# Side-chain changes in an antibody Fv against a CpXC domain-containing protein

The target was a CpXC domain-containing protein from Bacteroidia: MRKLLCPQCKVPTLYVKNAQGERRSVYVTDDYRVVPRNEGESLEGFDLDTVYCMGCSWSGSPRRLVLR

The starting Fv, with residues numbered sequentially along each chain: VH: QVQLVQSGAEVKKPGASVKVSCKASGYTFTDYYYHWVRQAPGQGLEWMGTIAAEIDKTNYAQKFQGRVSMTRDTSTSTVYMELSSLRYEDTAVYYCARDIEDDDDDEPVYSFGALAYWGQGTLVTVSS VL: QSVLTQPASVSGSPGQSITISCTGTSSDVGDMDYVSWYQQHPGKAPKLMIYEVSKRPSGVSSRFSGSKSGNTASLTISGLQAEDEADYYCFSALGDGVLVFGGGTKLTVL

Computed backbone of the complex, before any changes:
Amino acid sequence: MRKLLCPQCKVPTLYVKNAQGERRSVYVTDDYRVVPRNEGESLEGFDLDTVYCMGCSWSGSPRRLVLR
Amino acid sequence: QVQLVQSGAEVKKPGASVKVSCKASGYTFTDYYYHWVRQAPGQGLEWMGTIAAEIDKTNYAQKFQGRVSMTRDTSTSTVYMELSSLRYEDTAVYYCARDIEDDDDDEPVYSFGALAYWGQGTLVTVSS
Amino acid sequence: QSVLTQPASVSGSPGQSITISCTGTSSDVGDMDYVSWYQQHPGKAPKLMIYEVSKRPSGVSSRFSGSKSGNTASLTISGLQAEDEADYYCFSALGDGVLVFGGGTKLTVL
């Protein structure tokens, strides 16, 4: 599986937020699955329909992420 | 092999601008992100900003917003950092740096913020 | 006044282990998942020792290791040697393309 990248700056380093604004580091596979960066971490309670870029101010649907 | 070679030392007056170059060699220039980091005498490292060479996309530290401009010339494999309205406290060594490529089982990806390769540094002295 | 706080100095004797901490000083620091560590000898450019918390670049001694717990990342140097005497900086992504260095730690080998 390949990691999808931010369409704006092309980094794979992404995160998601929950209703409290807490962050969780993730990567997104080329089948558009949002996966925790750290093994064993839960994504319960996080909004997986919006991912945020660590490398720029882009955020959006995982479906808008790109391959390299 | 990866090399980042910077332009030579500069002496500038307050209020002037300086433009430092960083020429990349040994790899495909446009595949990487380049950072500028400075260090005042006796002080710590200070990140100034990043440019993604492929798409000419920049991000600047808020402290330098409005005074810094980072550009690149793909035909010469060179990134530039220009700092305007120079002050005495801008006296520093200015480094360019490139992110590490992190090799994993699926395919190589960049590790954003992992600065593996550094230029030799460019001393910019601001004095009257 | 960096958002990443490091001790100003640490010291150890040859052969010992030492740990340098890097603590986020505000909630804006995030999870500290993309911390890197740099060694800098006087007059030299920094050298990447650890990235992504615990990964070691090719050519860096296994005496250097990294970890994190909560908002604190740590660089551990085992088997301390005289050439380890240097300044050490942590560096972290804060999101939105912003990165920041810690204030630096001077390691003295006694």

Every structure and every verdict on binding given here was computed, not measured.

1. Heavy-chain K57→I was predicted to destabilize the complex severely compared with the starting design. In CDR-H2, the lysine had rested against target Q8. With isoleucine, the antibody could not be placed on the target with confidence, so no new contacts could be read. A short, branched hydrocarbon may be a poor substitute for a flexible, charged side chain beside a polar residue. The starting design remained the current lead.

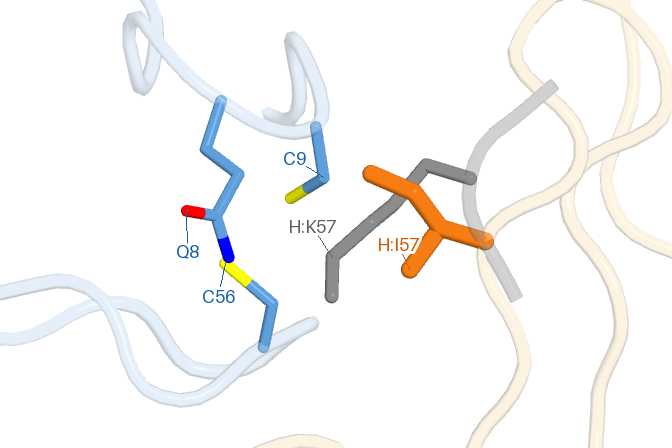
Heavy-chain K57→I near target Q8, C9 and C56, with the old side chain in gray, the new one in orange and target residues in blue. Only one of the repeated predictions is pictured each time, with dashes for its possible hydrogen bonds; the text follows the consensus of the predictions, so the two can differ.

2. Heavy-chain Y33→T with light-chain E52→V left the predicted stability about the same. The CDR-H1 tyrosine had hydrogen-bonded to the backbone of target C9 and lain against C9 and V11, whereas threonine made no lasting contact. In CDR-L2, valine still touched target R37 but could not form the glutamate's salt bridge. Heavy-chain F112 gained contact with target T13, while other contacts with target R37 and R68 faded. The contacts do not explain why these losses cost so little. Neither change was kept.

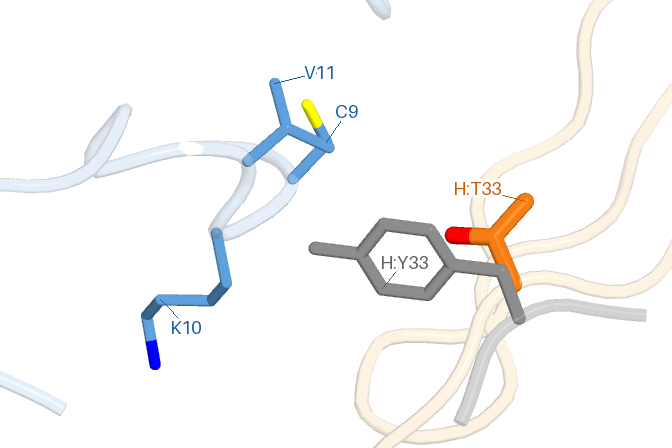
Heavy-chain Y33→T beside target C9, K10 and V11.

3. Light-chain D33→W and Y34→F, both in CDR-L1, were together predicted to stabilize the complex greatly. The aspartate had hydrogen-bonded to target S25 and N38 and, through its backbone, to R37. Tryptophan instead spread across target Y15, R23, S25 and M54. At position 34, tyrosine had touched target T13, S25, R37 and M54, and phenylalanine retained only M54. The heavy chain also settled differently, with Y110 meeting target P12 and the F112 backbone bonding to target T13. A broad indole ring suits a surface formed by tyrosine, methionine and the long stem of an arginine, so burying this patch plausibly helped, although neither change was tested alone. This candidate became the current lead.

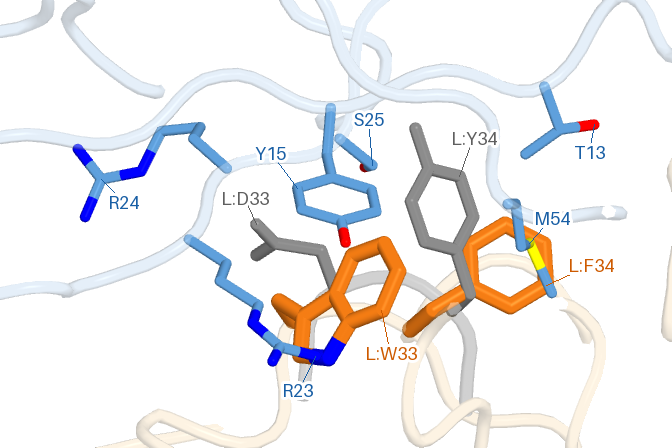
Light-chain D33→W and Y34→F among target T13, Y15, R23, R24, S25 and M54, with the old binder laid onto the new pose.

4. A large predicted destabilization followed light-chain D96→I and G97→R in CDR-L3. The aspartate had sat against target S57, and the glycine had formed a backbone-to-backbone hydrogen bond with target M54. Isoleucine found no consistent partner, and arginine only grazed S57, without the backbone bond. Heavy-chain Y33 also shifted its hydrogen bond from target C9 to G55. Glycine lets a loop turn tightly and approach another backbone closely, so arginine may have been too bulky here, but the loss of the aspartate could also have contributed. Both changes were dropped.

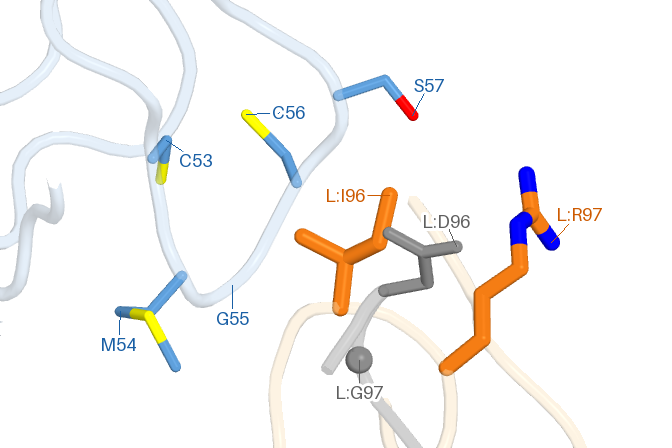
Light-chain D96→I and G97→R beside target C53, M54, G55, C56 and S57, with the old binder laid onto the new pose.

5. On its own, light-chain D31→N was predicted to stabilize the complex. This CDR-L1 aspartate had made only glancing contact with target R23. Asparagine lay against target E22 and hydrogen-bonded to the backbone of R23, while light-chain E52 gained contact with target R37. The two side chains are nearly the same size, but the amide can donate a hydrogen bond and carries no negative charge to repel a nearby glutamate. Either property could account for the gain. The change joined the current lead.

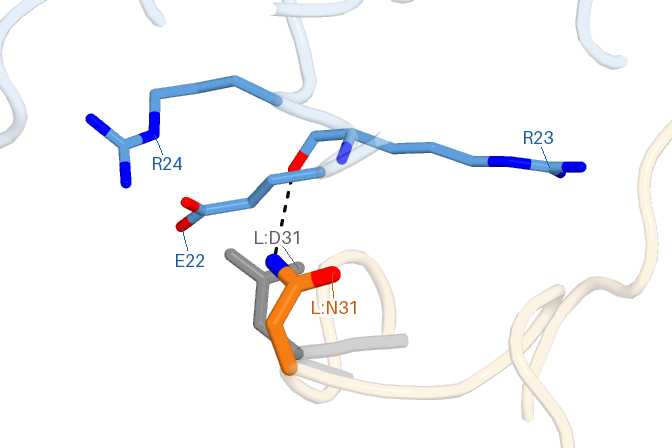
Light-chain D31→N next to target E22, R23 and R24.

6. Combining heavy-chain A114→K with light-chain V53→G was predicted to destabilize the complex sharply. The CDR-H3 alanine had made no regular contact, and lysine brought a positive charge close to the like-charged target R37. In CDR-L2, valine had leaned on target N38, a contact that vanished with glycine. Heavy-chain contacts with target K3, V11 and P12 were lost as well. Charge repulsion and the missing valine are both plausible causes, and this candidate could not separate them. The current lead stayed as it was.

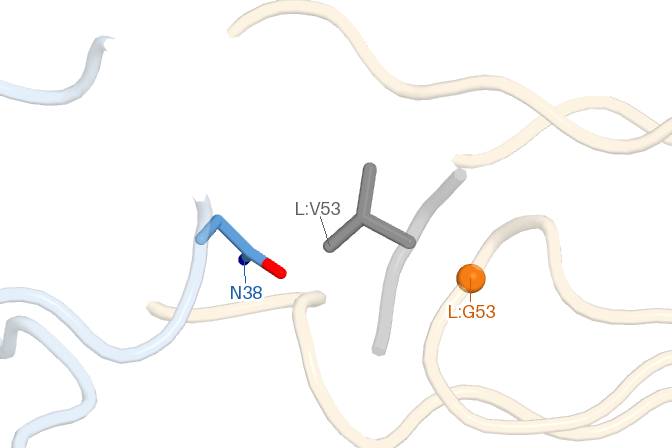
Light-chain V53→G beside target N38.

7. Heavy-chain F112→Y and light-chain L94→Q made little difference to the predicted stability. In CDR-H3, tyrosine reproduced the contacts of phenylalanine, covering target V11, M54 and G55 and bonding through its backbone to T13. The site thus seemed to accept either ring, with no visible use for the hydroxyl. In CDR-L3, the leucine's backbone hydrogen bond to target R23 did not persist with glutamine, at no evident net cost. The pair was not carried forward.

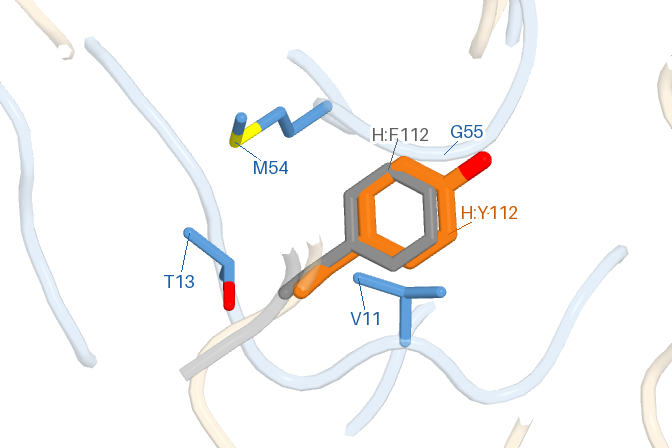
Heavy-chain F112→Y against target V11, T13, M54 and G55.

8. Light-chain D96→N with G97→A was predicted to destabilize the complex. Asparagine gave up the aspartate's contact with target S57 and merely brushed Y15, M54 and C56. Alanine preserved the backbone hydrogen bond to target M54 and added contact with G55. This milder pair did less harm than that of candidate 4, but keeping the backbone bond was not sufficient. The missing charge at 96 or some strain from replacing glycine may have been responsible. The current lead retained D96 and G97.

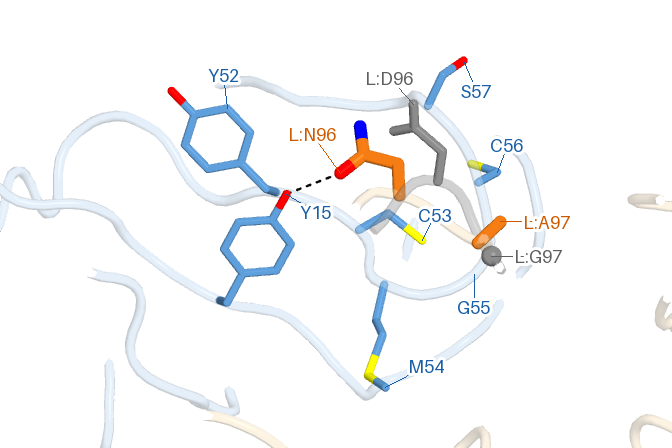
Light-chain D96→N and G97→A near target Y15, Y52, C53, M54, G55, C56 and S57.

9. With heavy-chain I55→P and S111→D, the complex was predicted to be about as stable as before. Proline in CDR-H2 maintained the isoleucine's contact with target C9 and also reached K10. In CDR-H3, serine had only skimmed target T13, whereas aspartate formed a salt bridge with R37. Next door, heavy-chain Y110 lost contact with target P12. That loss may have offset the gains, and an exposed salt bridge often adds little because both charges must shed water. Neither change was adopted.

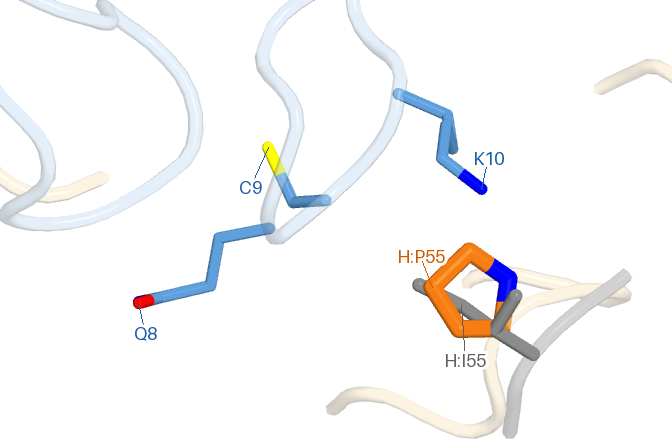
Heavy-chain I55→P beside target Q8, C9 and K10.

10. Light-chain V53→N alone was predicted to destabilize the complex heavily. Like glycine in candidate 6, asparagine failed to hold the valine's contact with target N38. The effects spread along the light chain: N31 lost its hydrogen bond to target R23, W33 left target M54, and E52 no longer lay against target R37. A new salt bridge from heavy-chain D102 to target R37 did not compensate. The compact, nonpolar valine may therefore help seat the neighboring loops as well as touch the target. It stayed in the current lead.

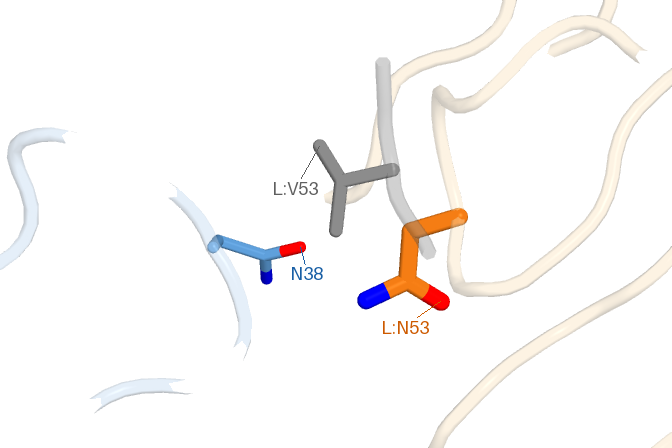
Light-chain V53→N beside target N38.

11. The single change light-chain D96→L was predicted to make the complex less stable. Leucine lay against target S57 just as aspartate had, so the contacts do not explain the result. Isoleucine, asparagine and leucine had now all appeared here in poorer candidates, and all lack the negative charge. The carboxylate may support the shape of CDR-L3 or complement a target rich in basic residues, although only leucine was tested alone. The aspartate was retained.

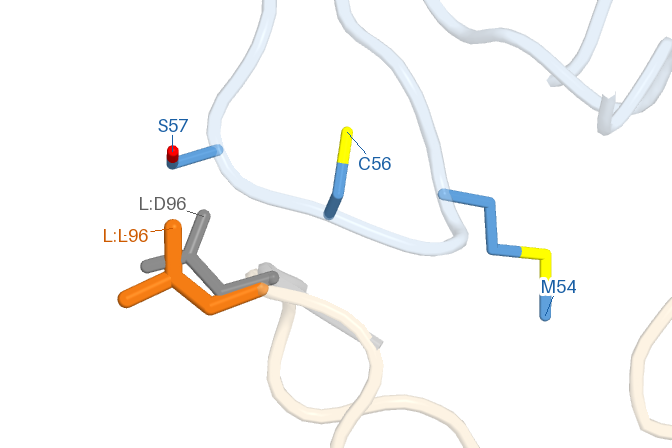
Light-chain D96→L near target M54, C56 and S57.

12. Heavy-chain S111→N together with light-chain D28→E was predicted to stabilize the complex. Where serine had made slight contact with target T13, asparagine hydrogen-bonded to R37. In CDR-L1, the longer glutamate stayed against target R23 but lost the aspartate's salt bridge to it. Elsewhere, heavy-chain D31 gained a salt bridge with target R68. A neutral amide may engage R37 at a lower cost in lost hydration than the aspartate of candidate 9. However, the two candidates carried different accompanying changes, so the gain cannot be assigned to N111. Both changes entered the current lead.

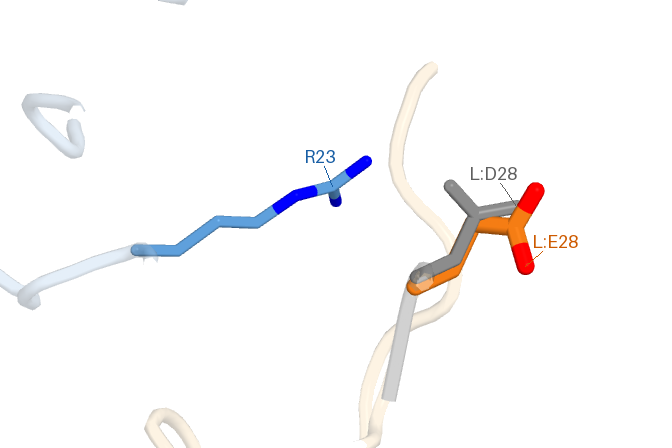
Light-chain D28→E alongside target R23.

13. Light-chain L99→Y brought a steep predicted destabilization. The CDR-L3 leucine had only brushed target M54, and tyrosine made no stable contact. Much of the disruption appeared in the heavy chain, where Y110 lost its hydrogen bond to the backbone of target K10 and its contact with P12, and F112 left target V11. Position 99 lies near where the two antibody chains meet, so a larger ring may have displaced CDR-H3. A residue can matter even when it hardly reaches the target. The change was discarded.

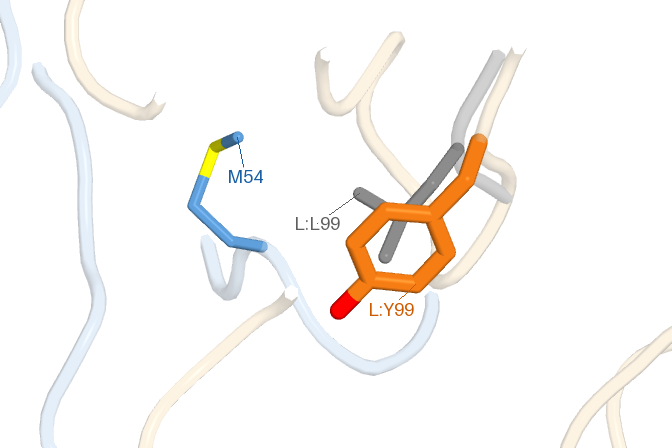
Light-chain L99→Y near target M54.

14. Heavy-chain K57→Q paired with light-chain L99→S was predicted to destabilize the complex markedly. The lysine had been resting on target C9, whereas glutamine made only faint contacts with Q8, C9, G55 and C56. Serine lost the leucine's slight contact with target M54. As in candidate 13, heavy-chain Y110 lost its bond to target K10 and F112 left target V11, and here the salt bridge from heavy-chain D31 to target R68 also broke. The recurrence with both a larger and a smaller residue suggests that leucine's particular fit supports CDR-H3. Yet replacing K57 had also been costly in candidate 1, so either change could be responsible. The current lead was unchanged.

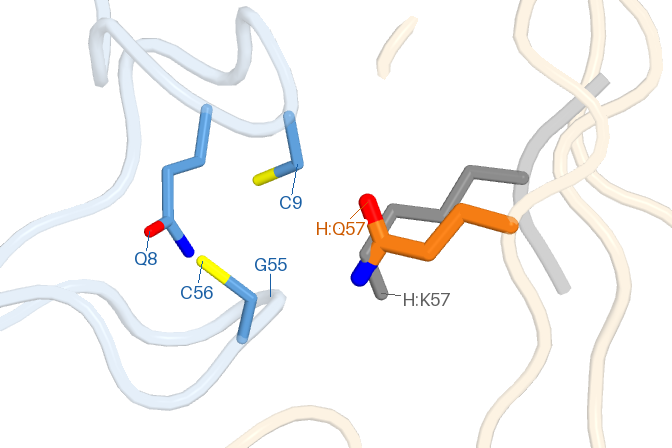
Heavy-chain K57→Q near target Q8, C9, G55 and C56.

15. For heavy-chain Y110→P with light-chain W33→D, the prediction was a strongly destabilized complex. The CDR-H3 tyrosine had hydrogen-bonded to the backbone of target K10 and covered V11 and P12, while proline only skirted V11, P12, T13 and R68. Restoring aspartate at light-chain 33 removed the tryptophan's contacts with target Y15, R23 and M54 and its backbone bond to N38. Aspartate formed a salt bridge with target R24 and a hydrogen bond to the S25 backbone, but it also sat near the negative charge of target E41. These polar contacts apparently could not make up for losing both aromatic rings, though the share of each is unknown. Neither change was kept.

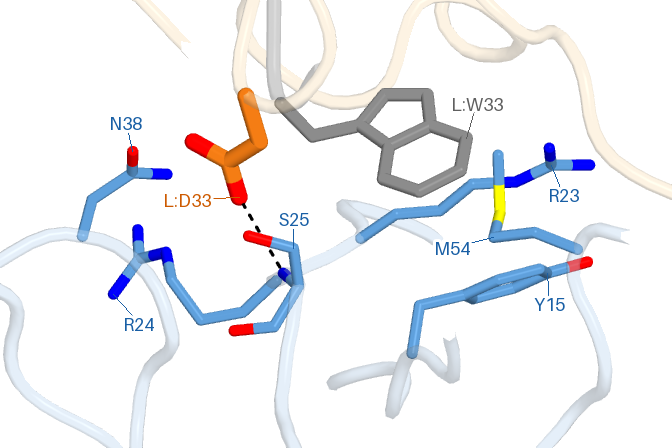
Light-chain W33→D among target Y15, R23, R24, S25, N38 and M54.

The best design overall was candidate 12, which was predicted to form a far more stable complex than the starting Fv and had a confidently modelled interface. It carried light-chain D28→E, D31→N, D33→W and Y34→F, plus heavy-chain S111→N.

Its sequence was: VH: QVQLVQSGAEVKKPGASVKVSCKASGYTFTDYYYHWVRQAPGQGLEWMGTIAAEIDKTNYAQKFQGRVSMTRDTSTSTVYMELSSLRYEDTAVYYCARDIEDDDDDEPVYNFGALAYWGQGTLVTVSS VL: QSVLTQPASVSGSPGQSITISCTGTSSEVGNMWFVSWYQQHPGKAPKLMIYEVSKRPSGVSSRFSGSKSGNTASLTISGLQAEDEADYYCFSALGDGVLVFGGGTKLTVL

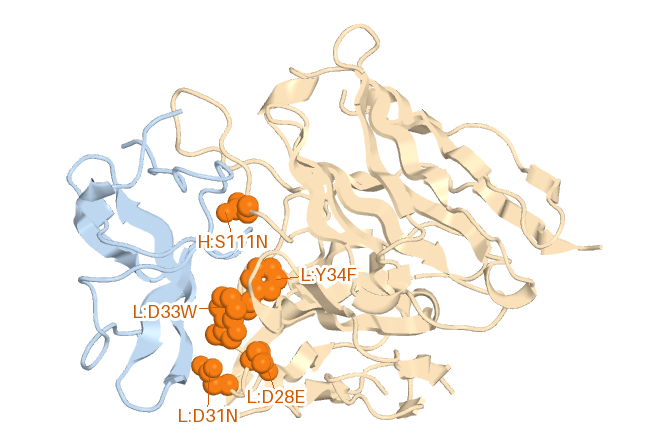
The whole final complex, with the target in pale blue, the binder in pale orange and side chains that differ from the start as orange spheres.

Against this target, the predictions favor aromatic side chains over two adjoining patches. Light-chain W33 covered target Y15, R23, S25 and M54, with F34 also meeting M54. Heavy-chain Y110 and F112 covered target V11, P12, M54 and G55, and tyrosine appeared acceptable at 112. Around these patches, the predictions favor hydrogen bonds to the target's backbone, notably from the neutral amide of light-chain N31 to target R23 and from the backbone of light-chain G97 to target M54. Heavy-chain N111 and light-chain E52 offered polar partners to target R37, although their individual value was not established.

The predictions also favor keeping lysine at heavy-chain 57 and, in the light chain, a compact nonpolar valine at 53, aspartate at 96 and a well-fitting leucine at 99. Each was costly to replace on its own despite modest direct contact. Judging from paired changes, they argue against a bulky residue at light-chain 97, a positive charge near target R37, and exchanging the central aromatic rings for small or charged side chains, even when a new salt bridge results.